The target is Myelin P2 protein from Armadillidium nasatum.

Target sequence: MSKILGSYVLETSHNFDEFMKALGVGLVTRKLANATSPTIIFTEKDGVYNMKTVSTVKSYDISFKIGVEFDELASDGRKCKTTFTKDGDNKLIQVQKAENGKDAKYVREFTDTHLNLSCECDGVECKRTYKRKD

Starting minibinder sequence: QNEEEERREIAREIYELAEEALGLSDGDDPEAKRFARKLRRFLKNTSIDELRRLKRKLKNDGGFMAYFMNAVLQATDDDEDDEDDEDDDRRRRR

Backbone model:
Amino acid sequence: MSKILGSYVLETSHNFDEFMKALGVGLVTRKLANATSPTIIFTEKDGVYNMKTVSTVKSYDISFKIGVEFDELASDGRKCKTTFTKDGDNKLIQVQKAENGKDAKYVREFTDTHLNLSCECDGVECKRTYKRKD
Amino acid sequence: QNEEEERREIAREIYELAEEALGLSDGDDPEAKRFARKLRRFLKNTSIDELRRLKRKLKNDGGFMAYFMNAVLQATDDDEDDEDDEDDDRRRRR
């Protein structure tokens, strides 16, 4: 799917601190995350997607197949059983079922110009937009 | 001796800069407490020349504070077991 692949740079962010608080993220980590503007890079090879997040303080990535549950060590340290699914041709849905923490859901909508991210945990919703760089 | 007093003053200034940037308070957040302990240890063990360079970078490079604080947060506690001569808060809180 061509709309997913590419690089995206953070443009706007709303309610991210409260979302991270709901996840149980510590104060220092939240302050650092709020001060960074990550780039997200999606690639795919032979049906395996890679989502890489790069910032001035760290980078990390995960690889996955659509519809296949895997063990994710989330960037916040939660160990999750995670599944990515597609909804239509332009949405990628990530459901994290945490083994020791809060569950989370991420909905990513891809357009020709943007990635629109919705994050939800425990009734707290965050919205972030990223501008397509390539 | 005067150099050591100057070193401690620069260290205190750097600590205050980090405390202000994070909005740290005397709260119960365990990560903030762990960060503060690591920062104090780093500053105690850092030469005056390195502290001067660090202070200048923190003032002149807008992205360096985040890099520095993340490095402090991620530092290991392997040498925490050493009972260095000026770790008063542990000895006083027994």

All structures and binding outcomes described here are predicted by computation, and none has been measured in a laboratory.

What happens when the binder's second helix receives Glu31Asp? The modelled interaction gets much weaker, so the starting design remains the running best. Glu31 rests against target Gly26 and Val28, hydrogen bonds to the backbone of Leu27, Val28 and Thr29, and also bonds to the Thr29 side chain. With aspartate, the binder cannot be placed reliably. The charge is unchanged, which suggests that a side chain one carbon shorter cannot reach all these partners.

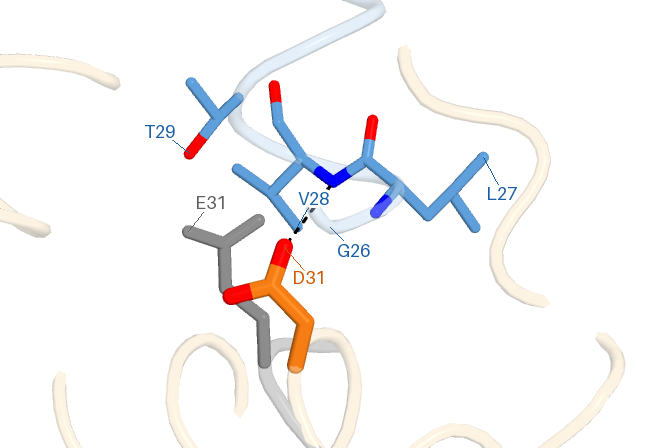
Glu31Asp beside target Gly26, Leu27, Val28 and Thr29, with the old side chain in gray, the new one in orange and target residues in blue. Here and below, any dashes link polar atoms that lie close in one sampled model; only those that persist from model to model count as bonds in the text.

How does the binder fare with Gly63Asp, in its fourth helix? It is superior by the score and becomes the running best. Glycine has no consistent contact with the target, while aspartate just grazes target Thr56. So light a touch hardly explains the gain, and replacing a flexible glycine may also steady the helix.

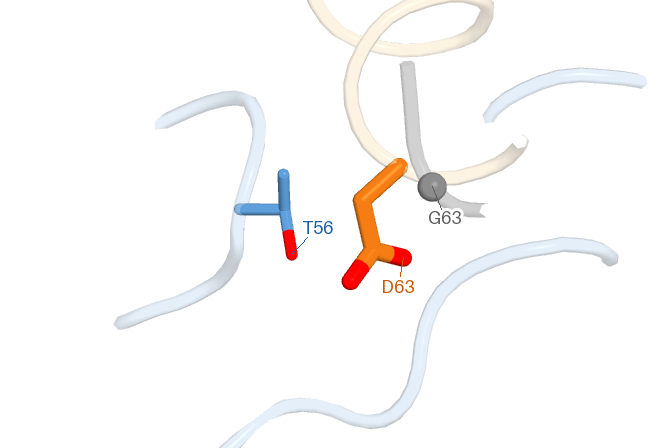
Gly63Asp shown with target Thr56.

What does Ala66Lys do, one turn along the same binder helix? The change is computed to be unfavorable and is dropped. Alanine lightly brushes target Leu32 and Val57, whereas lysine reaches target Ala35 and hydrogen bonds to its backbone. The new bond may not repay the cost of putting a long, charged side chain beside hydrophobic residues.

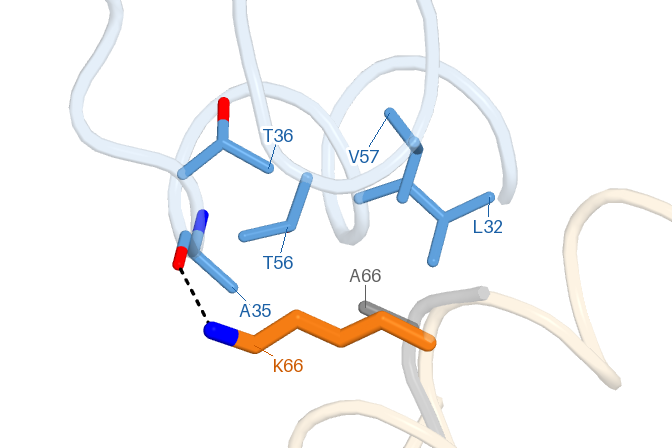
Ala66Lys among target Leu32, Ala35, Thr36, Thr56 and Val57.

What follows from Ala32Val, in the binder's second helix? The variant is far inferior to the running best by the score, and Ala32 stays. Alanine sits just within reach of target Leu27 and Val28, and with valine no dependable binding arrangement emerges. Its two extra methyl groups may crowd this spot, and its branched shape is also less suited to a helix.

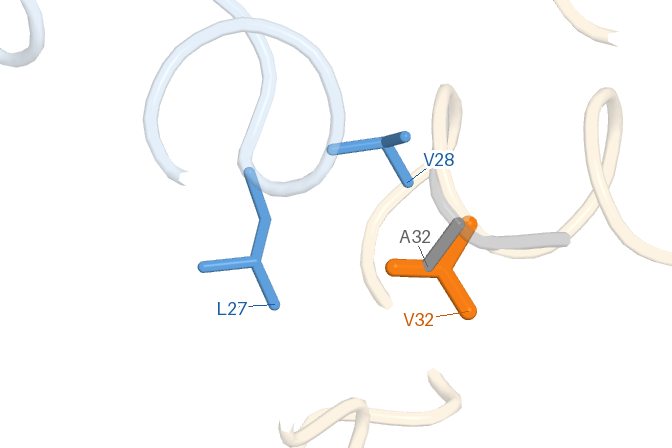
Ala32Val next to target Leu27 and Val28.

How does the binder respond to Asp29Asn/Glu31Ile? Its modelled interaction becomes far weaker, and neither change is kept. Asp29, in the loop before the second helix, lies against target Leu27 and hydrogen bonds to its backbone, while Glu31 bonds along target Leu27 to Thr29. The variant, whose position on the target is uncertain, lacks both negative charges, and an isoleucine side chain cannot form hydrogen bonds. This trial cannot divide the loss between the changes.

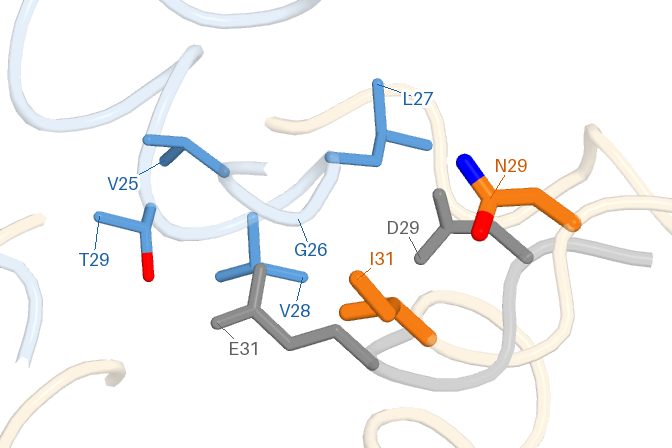
Asp29Asn/Glu31Ile laid onto the earlier design's pose, with target Val25, Gly26, Leu27, Val28 and Thr29.

What about Glu31Asp/Asn70Tyr, spanning the binder's second and fourth helices? The pair is computed to be strongly unfavorable and is discarded. In the running best, Asn70 touches target Val57 and hydrogen bonds to its backbone, and Glu31 holds its bonds to target Leu27, Val28 and Thr29. The variant yields no trustworthy complex. Glu31Asp alone has already caused a large loss, so little can be inferred about the tyrosine.

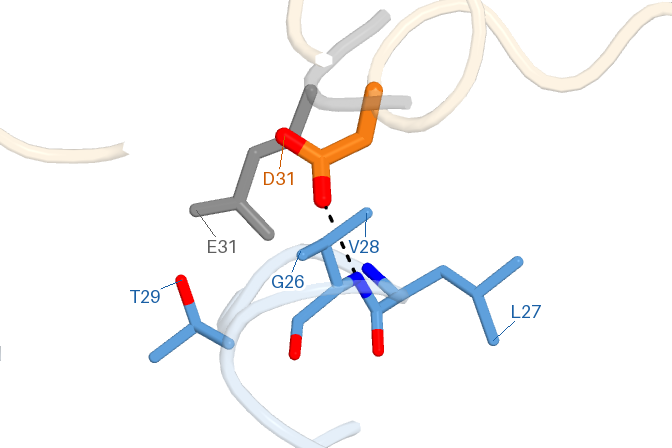
The Glu31Asp change of the pair, with target Gly26, Leu27, Val28 and Thr29.

Where does Asp29Tyr, in the binder's loop, leave the design? It is far inferior by the score, and the running best stands. Aspartate provides a contact and a backbone hydrogen bond to target Leu27, but the tyrosine variant has no well-defined place on the target. Either the bulk of the ring or the loss of the carboxylate could be responsible.

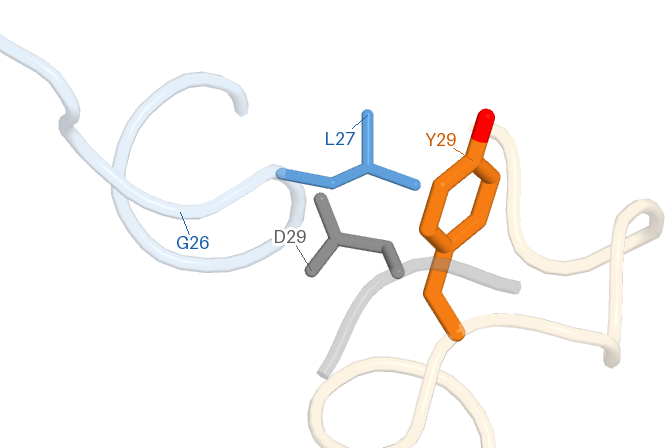
Asp29Tyr near target Gly26 and Leu27.

And what does Asp29Ser do at the same binder position? The modelled interaction again gets much weaker, so Asp29 is retained. Serine is small and can hydrogen bond, yet no reliable complex preserves the bond to target Leu27. Bulk therefore cannot explain both single changes. A need for aspartate's charge and geometry fits them both, and also agrees with the earlier pair containing asparagine.

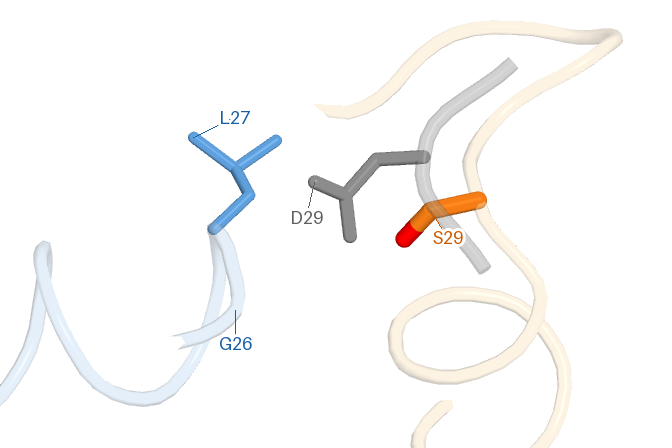
Asp29Ser near target Gly26 and Leu27.

What is the effect of Glu31Trp on the binder? It is computed to be highly unfavorable and is not carried forward. Glutamate's carboxylate can accept several hydrogen bonds from the target's Leu27 to Thr29 stretch, which tryptophan's large ring system cannot do. That difference probably explains why the variant fails to settle into a credible position.

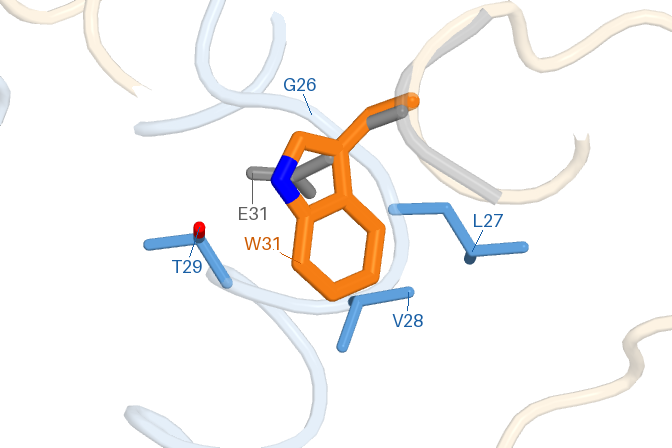
Glu31Trp laid onto the earlier design's pose, beside target Gly26, Leu27, Val28 and Thr29.

How does Leu22Tyr, in the binder's first helix, compare with the running best? The two are about level by the score, and Leu22 stays. Leucine contacts target Val28 and Lys31, while tyrosine contacts Lys31 and Leu32. Meanwhile, binder Met69 loses its own contact with target Leu32. The ring seems to redistribute the packing without adding to it.

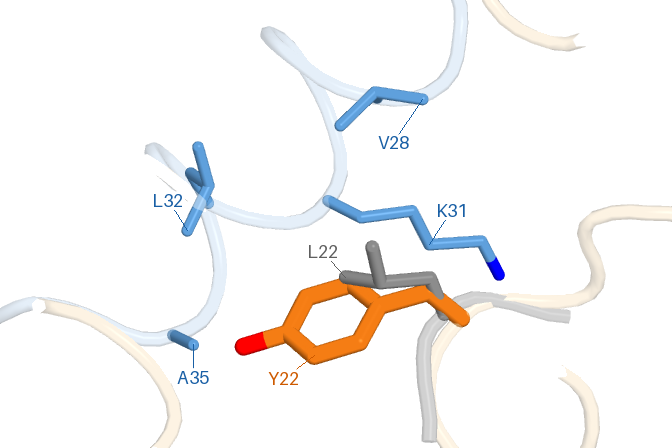
Leu22Tyr with target Val28, Lys31, Leu32 and Ala35.

What comes of Leu24Ile, in the loop after the binder's first helix? The modelled interaction is essentially unchanged, so the change is not adopted. Leucine only skims target Leu27, whereas isoleucine sits firmly against it, and elsewhere binder Asp63 settles against target Thr56. Closer contacts in a model do not always bring a better outcome.

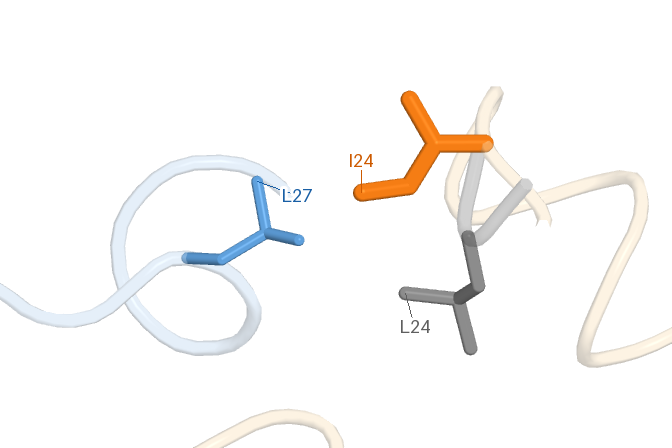
Leu24Ile beside target Leu27, with the old binder laid onto the new pose.

What does Met69Val do in the binder's fourth helix? The modelled interaction gets stronger, and Val69 joins Asp63 in the running best. Both methionine and valine lie against target Leu32, so the contacts alone do not explain the gain. Possibly the compact valine makes this hydrophobic contact while giving up less freedom of movement than the flexible methionine.

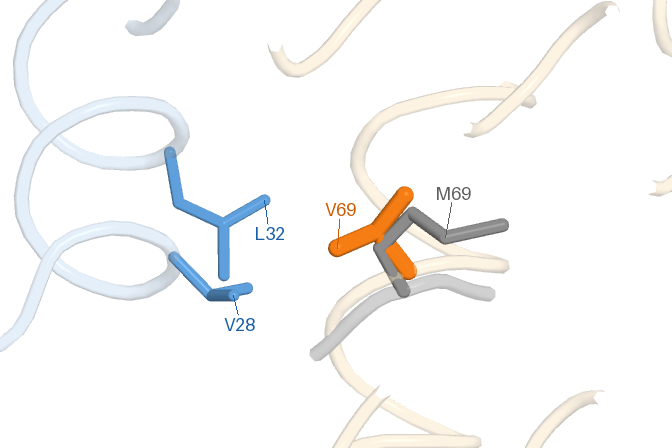
Met69Val with target Val28 and Leu32.

How does Ala18Leu/Leu58Val, in the binder's first and third helices, turn out? The pair is computed to be favorable, and both changes enter the running best. Neither position makes a lasting contact with the target before or after. Elsewhere, binder Asp29 gains contact with target Gly26, binder Ala32 with target Leu27, and binder Asp63 with target Thr56. Altered packing within the binder may shift how its surface meets the target, but neither change can be credited separately.

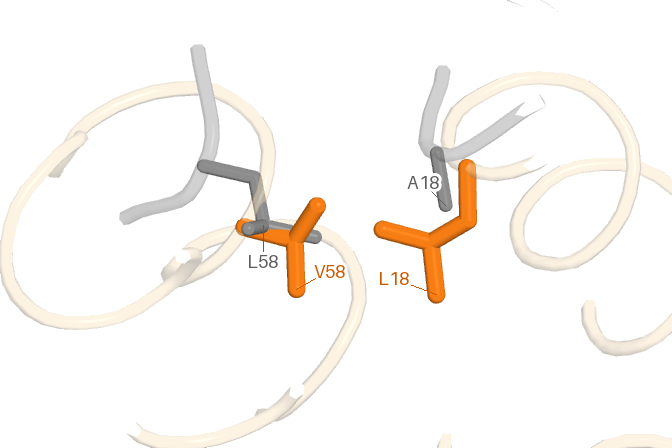
Ala18Leu/Leu58Val, with no target residue near enough to be drawn.

What happens with Phe35Glu, in the binder's second helix? By the score this variant is far inferior, and Phe35 is kept. The phenylalanine ring leans on target Val28, while the glutamate variant cannot be positioned with any certainty. A charged group is probably a poor partner for this hydrophobic side chain, since burying it means shedding water without compensating bonds.

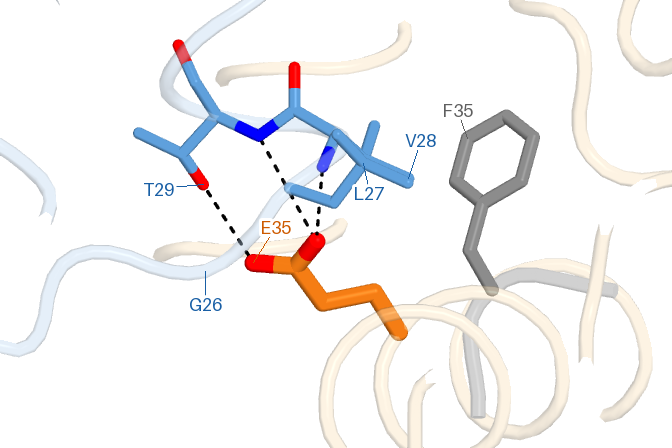
Phe35Glu with target Gly26, Leu27, Val28 and Thr29.

How does Glu31Asp behave in the binder as it now stands? The modelled interaction is much weaker than in the running best, so Glu31 stays. Aspartate keeps the contact with target Gly26 and the backbone hydrogen bonds to Val28 and Thr29. It loses the bonds to the Leu27 backbone and the Thr29 side chain, as well as the packing against Val28. Binder Leu22, Asp29 and Ala32 also lose contact with target Lys31, Gly26 and Leu27, respectively. The shorter side chain appears to rebuild only part of the network while unsettling nearby contacts.

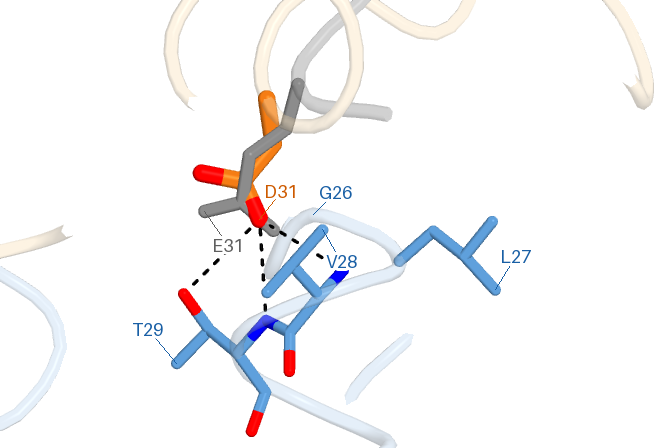
Glu31Asp alongside target Gly26, Leu27, Val28 and Thr29.

What is the result of Asn70Phe, in the binder's fourth helix? The change is computed to be roughly neutral, and the running best keeps Asn70. In this design asparagine touches target Leu32 and Val57, without its earlier backbone hydrogen bond. Phenylalanine retains both contacts and reaches target Lys58 too. There seems to be room for a ring here, though it brings no predicted advantage.

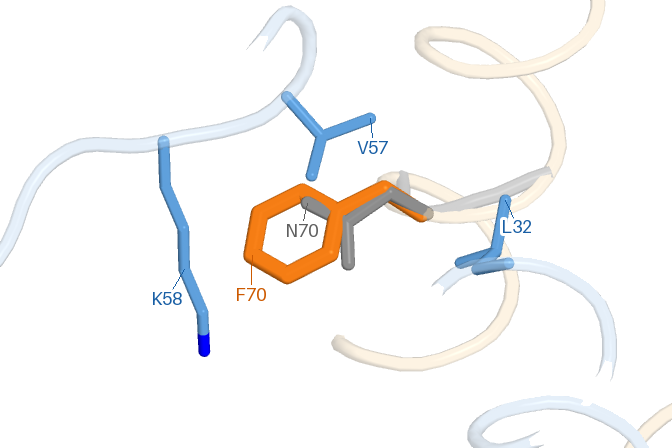
Asn70Phe with target Leu32, Val57 and Lys58.

How does the binder fare with Glu31Leu/Leu73Ala, in its second and fourth helices? It is far inferior by the score, and both changes are dropped. Leucine cannot reproduce the hydrogen bonds from Glu31 to target Leu27, Val28 and Thr29, and alanine removes most of the side chain with which Leu73 covers target Val28 and Thr29. No convincing complex results. Losing Glu31 could be enough to explain this, so the cost of Leu73Ala remains unknown.

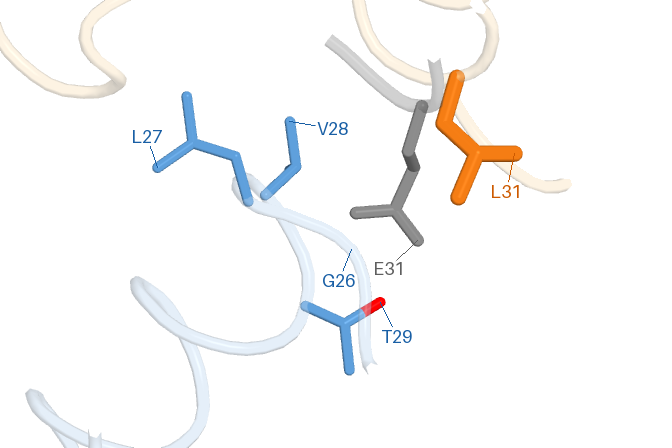
Glu31Leu laid onto the earlier design's pose, with target Gly26, Leu27, Val28 and Thr29.

The best design overall carries Ala18Leu/Leu58Val/Gly63Asp/Met69Val. It is far superior to the starting design by the score, and its interface is predicted with confidence.

Final sequence: QNEEEERREIAREIYELLEEALGLSDGDDPEAKRFARKLRRFLKNTSIDELRRLKRKVKNDGDFMAYFVNAVLQATDDDEDDEDDEDDDRRRRR

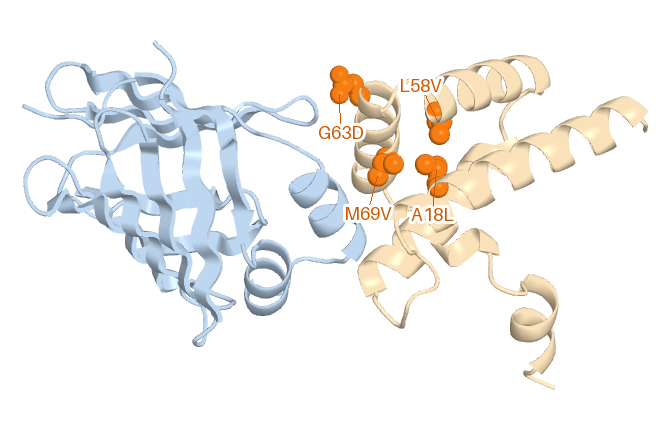
The whole final complex, with the target in pale blue, the binder in pale orange and the side chains that differ from the start as orange spheres.

The predictions favor a binder that brings two acidic side chains to the place where the target's Gly26 loop enters a helix. Binder position 31 calls for glutamate, long enough to bond to the backbone of target Leu27, Val28 and Thr29 and to the Thr29 side chain. Binder position 29 calls for aspartate, which bonds to the target's Leu27 backbone and, in the final design, forms a salt bridge with target Arg30. Carboxylates probably suit this site because the start of a helix exposes backbone NH groups.

Around these bonds, the predictions favor hydrophobic packing: a small Ala32 against target Leu27, Phe35 against target Val28, and valine over methionine at binder position 69 against target Leu32. Binder Leu73 also covers target Val28 and Thr29, though it is never tested alone. Aspartate is preferred to glycine at binder position 63, near target Thr56, and the binder's Leu18 and Val58 help as a pair from outside the interface. Binder positions 22 and 70 tolerate the aromatic rings tried, and position 24 tolerates isoleucine, all without computed gain. The binder changes to avoid, according to the predictions, are replacing Asp29 or Glu31, even with a similar residue, enlarging Ala32 to valine, and putting a charge at position 35 or 66 beside the target's hydrophobic side chains.